Biochemist: A tryptophan flanked by two arginines stands out near the C-terminus of our target, a DUF3019 domain-containing protein from Pseudoalteromonas. The target sequence, possibly just one domain, is: MNKYLFGFLLAPTLTFAASNNPNFIVKPQQCVALEQGQECFIDVSVNWQVSDEGNFCLFANETRLHCWQRNNRGQWKSELVMTDDVVMSLKNSSDKVIFSDKVKYAWIYKKRKSKAVRWRMF

The starting minibinder has 66 residues: GMSREEFEELIEYLREEFREYGYNYESPEEILEALEYDYDYLRERGRYRQAQRYAEVIYEIAEFLQ

Here is the predicted structure of the unmutated complex.
Amino acid sequence: MNKYLFGFLLAPTLTFAASNNPNFIVKPQQCVALEQGQECFIDVSVNWQVSDEGNFCLFANETRLHCWQRNNRGQWKSELVMTDDVVMSLKNSSDKVIFSDKVKYAWIYKKRKSKAVRWRMF
Amino acid sequence: GMSREEFEELIEYLREEFREYGYNYESPEEILEALEYDYDYLRERGRYRQAQRYAEVIYEIAEFLQ
Repeated sequence: MNKYLFGFLLAPTLTFAASNNPNFIVKPQQCVALEQGQECFIDVSVNWQVSDEGNFCLFANETRLHCWQRNNRGQWKSELVMTDDVVMSLKNSSDKVIFSDKVKYAWIYKKRKSKAVRWRMF
Repeated sequence: GMSREEFEELIEYLREEFREYGYNYESPEEILEALEYDYDYLRERGRYRQAQRYAEVIYEIAEFLQ
């Protein structure tokens, strides 16, 4: 009964370095599913900033997630469920895209075989 | 991905971890299957954050074996 933290084994990749734009940081940059088409769950974090105050809304693809009024920075966190790539974008009041970044959907197998054994570590 | 040295270190680490729970897996393919079962177990119980970490390790191993 010592430590075990499979957490060591499952240490996250260096996701911070994946940001393309320091003014629009979307983490993580990828969600991995075992099989193509399987729902992939992540806790997404978005931080944004601009020089001048304005009205801005954050979108996941075409879905509006949150809006800020008279602000020049914001933070948003939520669970995201993906079966394909998701484009995160910040738009201003004129519907202009100020920032955009993609959370990639990755899959390991196109089709999986059934597994018969259920007594491994769990 | 991983170098061969990193892969072998990861597999030996996983082999030892499974051994501590009473499982004697030798080949990377056996270990990969064991991880996939743990992944499915976690997802079945709604532990999606932990399952995601398993998926990331499975991805690296599967990619190396391809």

How do they meet?

Structural biologist: All structures and binding changes here are predictions, not measurements. Binder helix 3 lies across target V32, L34 and I108, helix 2 reaches the target's basic tail, and helix 1 meets its hydrophobic N-terminal stretch. Each design mutates the parent sequence, meaning the best binder so far.

Biochemist: What happens with A34→E, Y48→E, E56→F and I58→K?

Structural biologist: They are expected to hurt badly. In the parent, Y48 rests on target F41 and I58 on target L34 and I108, while A34 and E56 have no steady partners. Putting charges against those hydrophobic surfaces is plausibly costly, but no reliable pose emerges to confirm it.

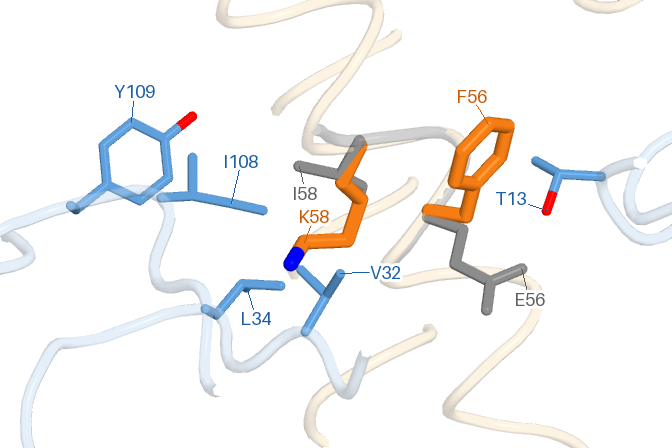
Binder I58→K and E56→F near target V32, L34 and I108, with old side chains gray, new ones orange and target residues blue. The close-ups each come from a single predicted structure, whose polar contacts are dashed; the discussion ignores those that don't recur across predictions.

Biochemist: And Y23→G with I58→Y?

Structural biologist: That pair is expected to hurt. Glycine gives up Y23's packing on target R120 and M121. Y58 keeps target L34 and I108 and adds K110, but the pose shifts, and binder E36 trades its hydrogen bond to target Y109 for a salt bridge with K110. Either mutation could be responsible.

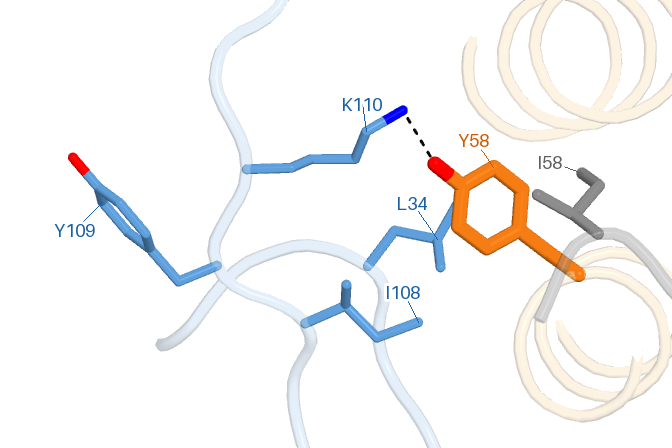
Binder I58→Y beside target L34, I108, Y109 and K110.

Biochemist: What about L14→V alone?

Structural biologist: It is expected to hurt. The shorter, branched valine meets target F8 instead of L9, the pose shifts, and binder E36 loses target Y109. A small change in helix 1 seems able to unsettle helix 2.

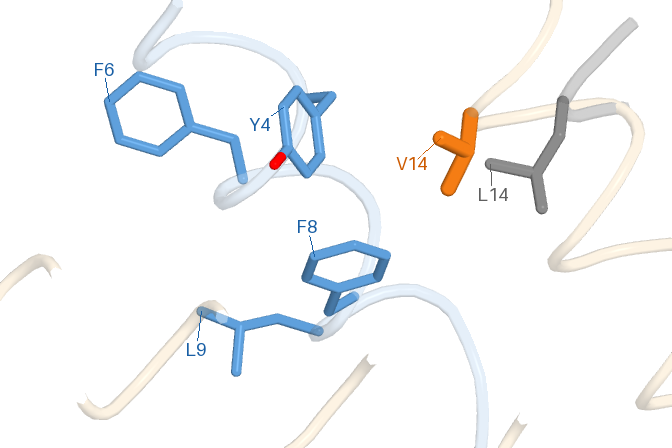
Binder L14→V near target F6, F8 and L9.

Biochemist: How do D38→Q, Q52→Y, R53→Y and A62→K fare?

Structural biologist: They are expected to hurt severely. The original residues touch target F122, I42, L10 and, faintly, I108, respectively. The mutant cannot be placed with confidence, so crowding by the tyrosines or a poorly accommodated lysine remains conjecture.

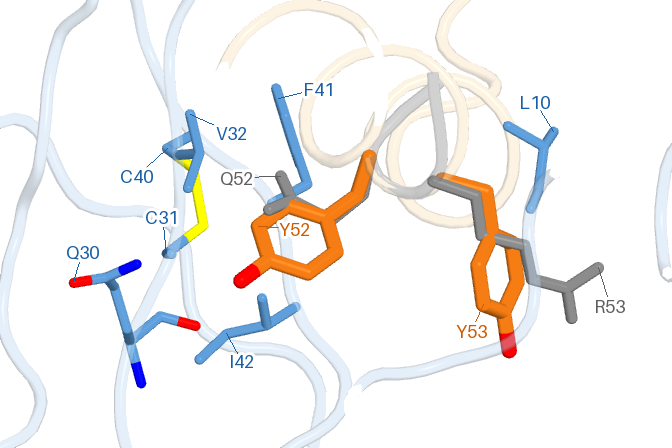
Binder Q52→Y and R53→Y near target L10, V32 and I42.

Biochemist: What of F18→Y with Q52→H?

Structural biologist: This design is expected to help, and becomes the parent sequence. Q52 packed against target I42; in a shifted pose, H52 also fits against target C31 and V32 and hydrogen bonds to the V32 backbone. A compact ring with a polar nitrogen suits such a strand edge. Position 18 has no steady contact before or after, so histidine is the likelier contributor, though it isn't isolated.

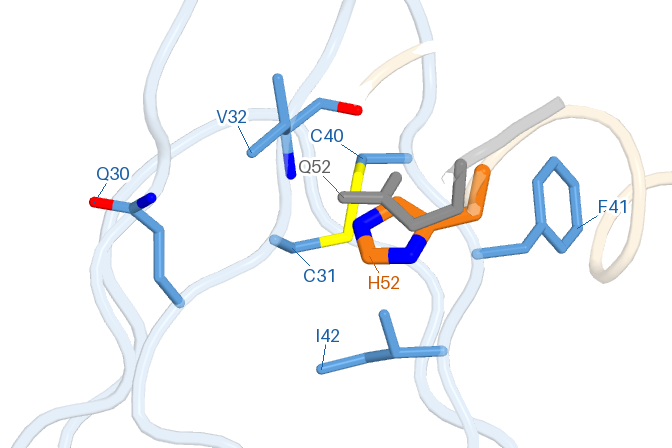
Binder Q52→H beside target C31, V32 and I42.

Biochemist: And Y23→A, E36→S, Y48→L and I58→T?

Structural biologist: Together they are expected to hurt greatly. The parent uses Y23 against target F122, E36 against target L34 and Y109, Y48 against target F41, and I58 against target L34 and I108. Shrinking them all probably removes too much surface, and no dependable pose remains.

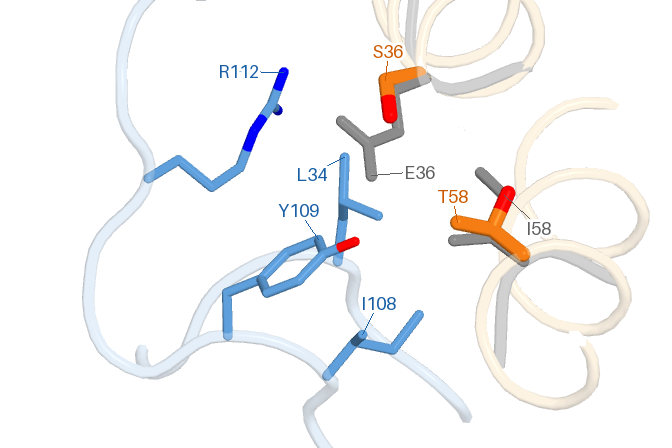
Binder E36→S and I58→T near target L34, I108 and Y109.

Biochemist: What do E33→Q and R43→W do?

Structural biologist: They are expected to hurt. Neutral Q33 loses the salt bridge to target K115. W43 keeps target Q38 and reaches F41, but drops arginine's hydrogen bond to the target E39 backbone. Binder E36 and Y39 also lose packing, and new contacts elsewhere apparently don't compensate.

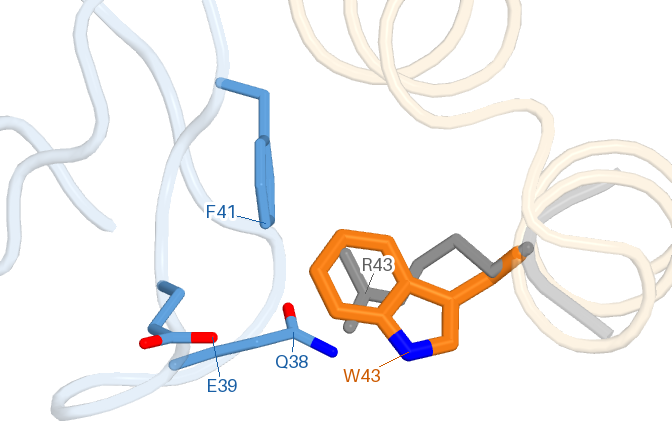
Binder R43→W beside target Q38, E39 and F41.

Biochemist: How about D40→R with H52→F?

Structural biologist: That is expected to hurt a great deal, leaving no trustworthy pose. D40 paired with target R112, which arginine could repel. Phenylalanine keeps a ring at 52 but cannot make histidine's hydrogen bond to the target V32 backbone. Both may matter.

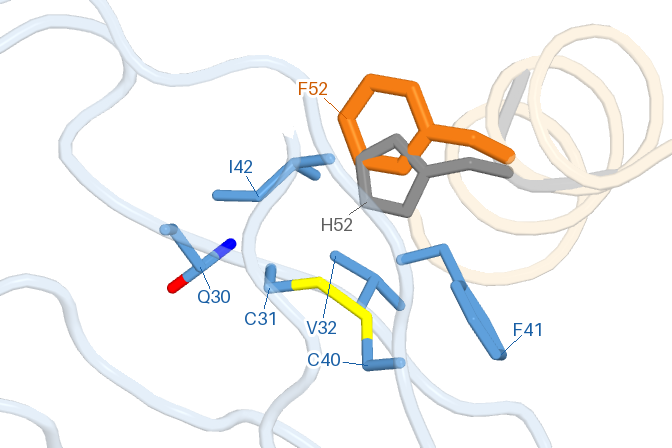
Binder H52→F near target C31, V32 and I42.

Biochemist: And E30→L, Y39→M, R49→N and I58→L?

Structural biologist: These are expected to hurt heavily. In the parent, E30 lies against target W119, Y39 hydrogen bonds to target Q38, R49 pairs with target D43, and I58 covers target L34 and I108. The new arrangement is too uncertain to say which change matters.

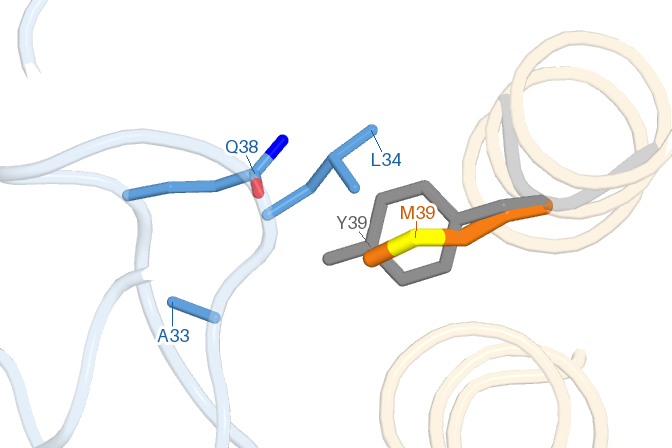
Binder Y39→M near target A33, L34 and Q38.

Biochemist: What follows from I11→L and H52→G?

Structural biologist: The pair is expected to hurt. Position 11 stays off the interface, while glycine forfeits histidine's packing and its hydrogen bond to target V32. Binder E56 now leans on that valine, apparently a poor substitute.

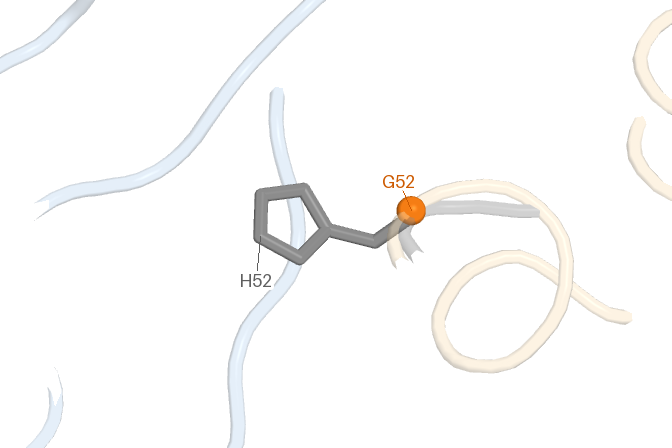
Close-up of binder H52→G.

Biochemist: What about R49→L, A55→W, I58→W and Y59→I?

Structural biologist: They are expected to hurt sharply. Binder A55, I58 and Y59 together cover target V32, L34 and I108, and two tryptophans may overfill that space. Leucine also cannot keep R49's salt bridge to target D43. Without a credible pose, the cause stays uncertain.

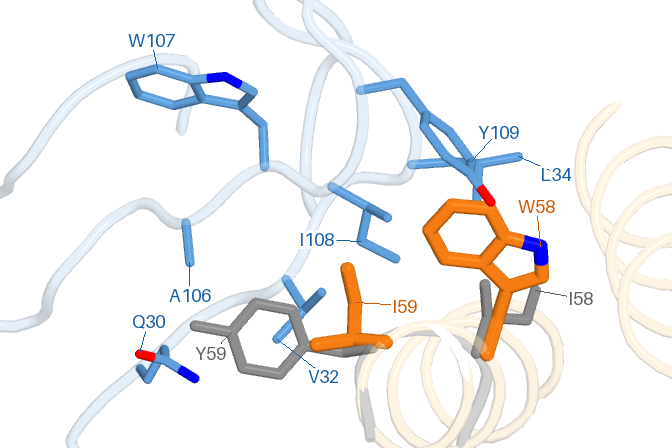
Binder Y59→I and I58→W near target V32, L34, A106 and I108.

Biochemist: And A34→L with R43→S?

Structural biologist: Predicted binding is about unchanged, so the parent sequence stays. Position 34 has no steady partner either way. Serine loses arginine's contacts with target Q38 and E39, while binder E60 picks up target L14. That backbone hydrogen bond to E39 looks dispensable, so its loss alone probably doesn't explain the design containing W43.

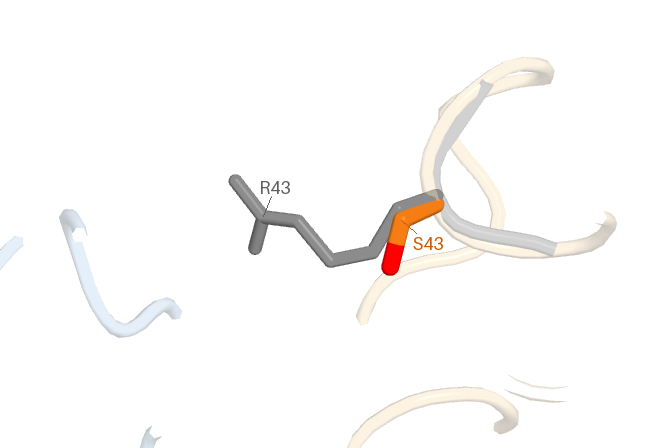
Close-up of binder R43→S.

Biochemist: How do D40→R, Y48→R, H52→A and V57→I come out?

Structural biologist: The set is expected to hurt badly. R40 touches target L34 but loses the salt bridge to R112, and A52 merely grazes target F41 in place of histidine's strand contacts. R48 keeps target F41 and gains a salt bridge to E79, and I57 brushes target L14, but the losses seem to dominate.

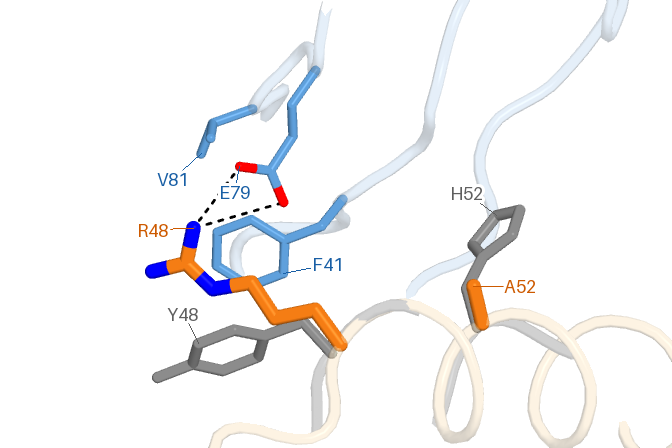
Binder H52→A and Y48→R near target F41, E79 and V81.

Biochemist: What does Y39→H do by itself?

Structural biologist: It is expected to help, and joins the parent sequence. Histidine stays on target L34 but gives up tyrosine's packing and hydrogen bond with target Q38. Elsewhere, binder E44 gains a salt bridge to target K115. The smaller ring may let helix 2 settle better, though the local contacts don't explain the gain.

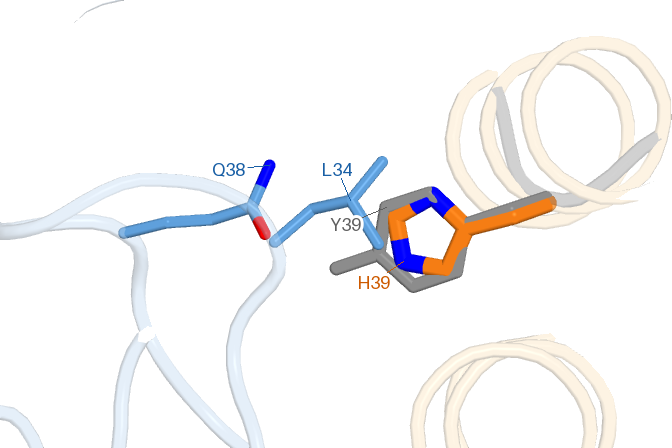
Binder Y39→H beside target L34 and Q38.

Biochemist: And R53→E?

Structural biologist: Reversing that charge is expected to hurt. Arginine only skims target L9 and L10, glutamate has no steady contact, and binder Y37 loses target A116. Such small differences offer no firm explanation.

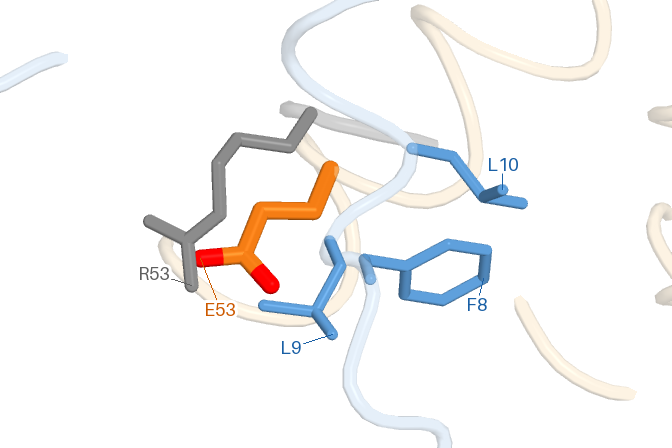
Binder R53→E near target F8, L9 and L10.

Biochemist: What about Y13→F with A55→S?

Structural biologist: They are expected to hurt severely. The binder adopts a different pose, with position 13 moving from target P12 to Q30 and V32, and position 55 leaving V32. Serine's hydroxyl may be unwelcome against that valine, but removing Y13's hydroxyl could matter too.

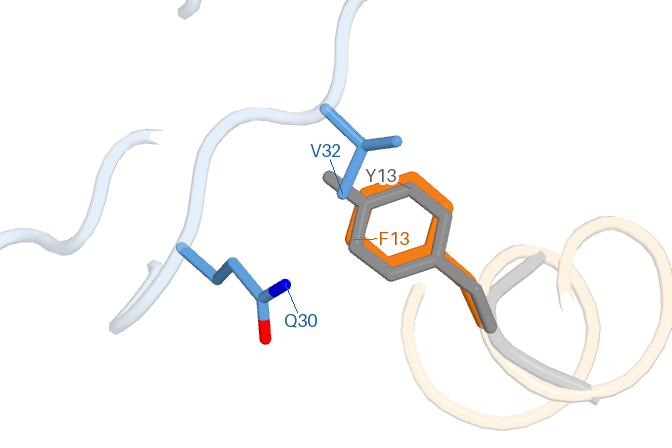
Binder Y13→F near target Q30 and V32.

Biochemist: How do E16→R, E33→D, R49→A and A62→V fare?

Structural biologist: They are expected to help, and all four enter the parent sequence. A62 hardly reached target I108, whereas valine packs against both I108 and Y109, extending the hydrophobic contact. D33 replaces glancing contacts on the target's tail with a salt bridge to K115, although binder E44 loses its own and Y37 sheds some packing. A49 surrenders the salt bridge to target D43, and position 16 stays uninvolved. No single mutation can take the credit.

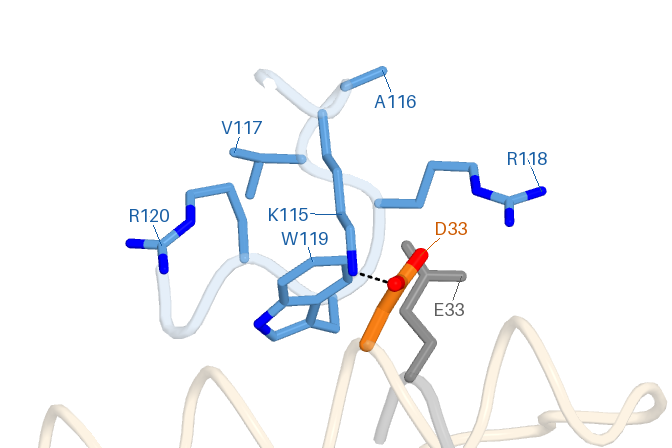
Binder E33→D near target K115, A116, V117 and R120.

Biochemist: What happens with D33→E and H39→Y?

Structural biologist: Little difference is expected, and the parent sequence stands. E33 touches target K115 without the salt bridge, Y39 regains its hydrogen bond to target Q38, and binder Y21 meets target Y4. The mutations may offset each other, or histidine's advantage may depend on the surrounding sequence.

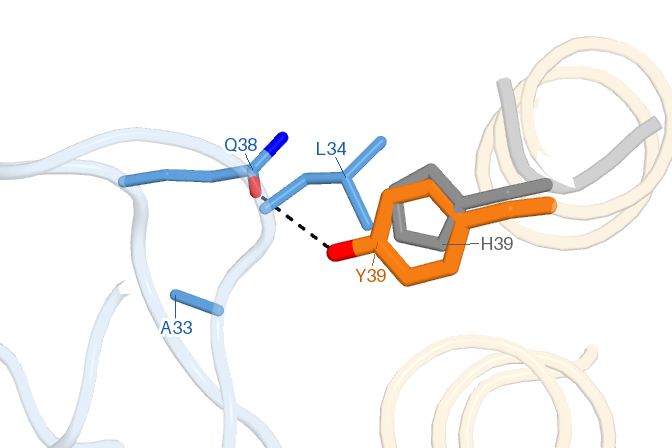
Binder H39→Y beside target A33, L34 and Q38.

Biochemist: And R53→E on this parent?

Structural biologist: Here it is expected neither to help nor to hurt, and isn't kept. Arginine's packing on target L10 fades to a light touch. The earlier penalty evidently depends on context, for reasons the contacts don't reveal.

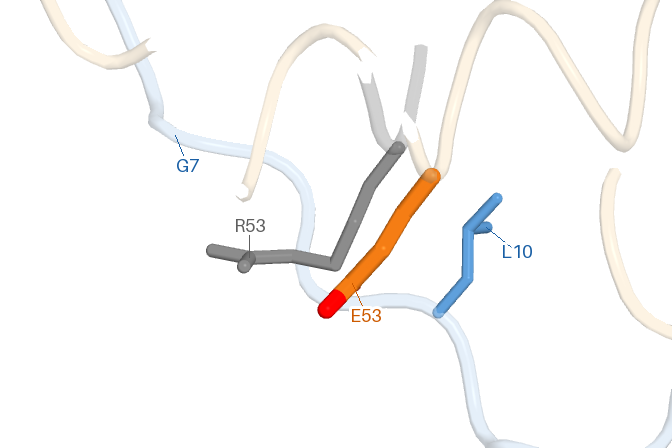
Binder R53→E near target G7 and L10.

Biochemist: Which design is best overall?

Structural biologist: The one carrying E16→R, F18→Y, E33→D, Y39→H, R49→A, Q52→H and A62→V. It is predicted to bind far better than the start, with a confidently modelled interface: GMSREEFEELIEYLRREYREYGYNYESPEEILDALEYDHDYLRERGRYAQAHRYAEVIYEIVEFLQ

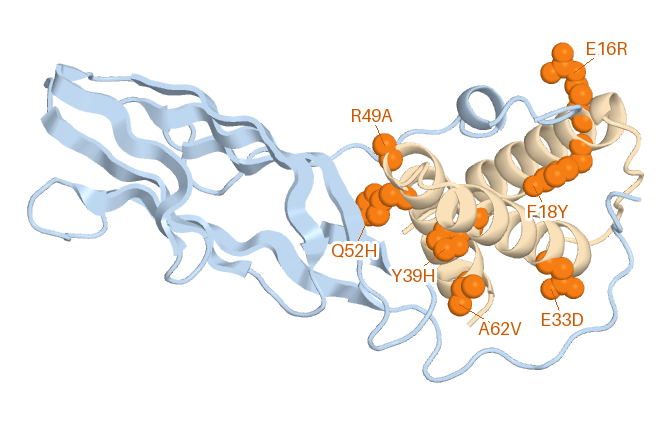
The final complex, with the target pale blue, the binder pale orange and side chains that differ from the start as orange spheres.

Biochemist: So what does this target want from a binder?

Structural biologist: The predictions favor a closely fitted hydrophobic face on helix 3, with small A55, branched I58 and V62, and aromatic Y59 covering target V32, L34, I108 and Y109. Beside it, they favor histidine at 52, which both packs and hydrogen bonds to the target V32 backbone, and Y48 against target F41. Binder Y41, L42 and Y54 cover target F6, though no mutation probes them.

On helix 2 they favor acids facing the target's basic tail: E30 with target R118, D33 and E36 with target K115, and D40 with target R112. E36 also hydrogen bonds to target Y109. Position 39 suits a ring against target L34, with histidine preferred in one background, while the arginines at 43 and 49 look replaceable.

They disfavor designs that replace H52, reverse the charge at 40, shorten L14 to valine, or bring charge, polarity or extra bulk to 55 and 58. Most of that evidence comes from combined mutations, so it supports preserving these surfaces more firmly than any rule for a single residue.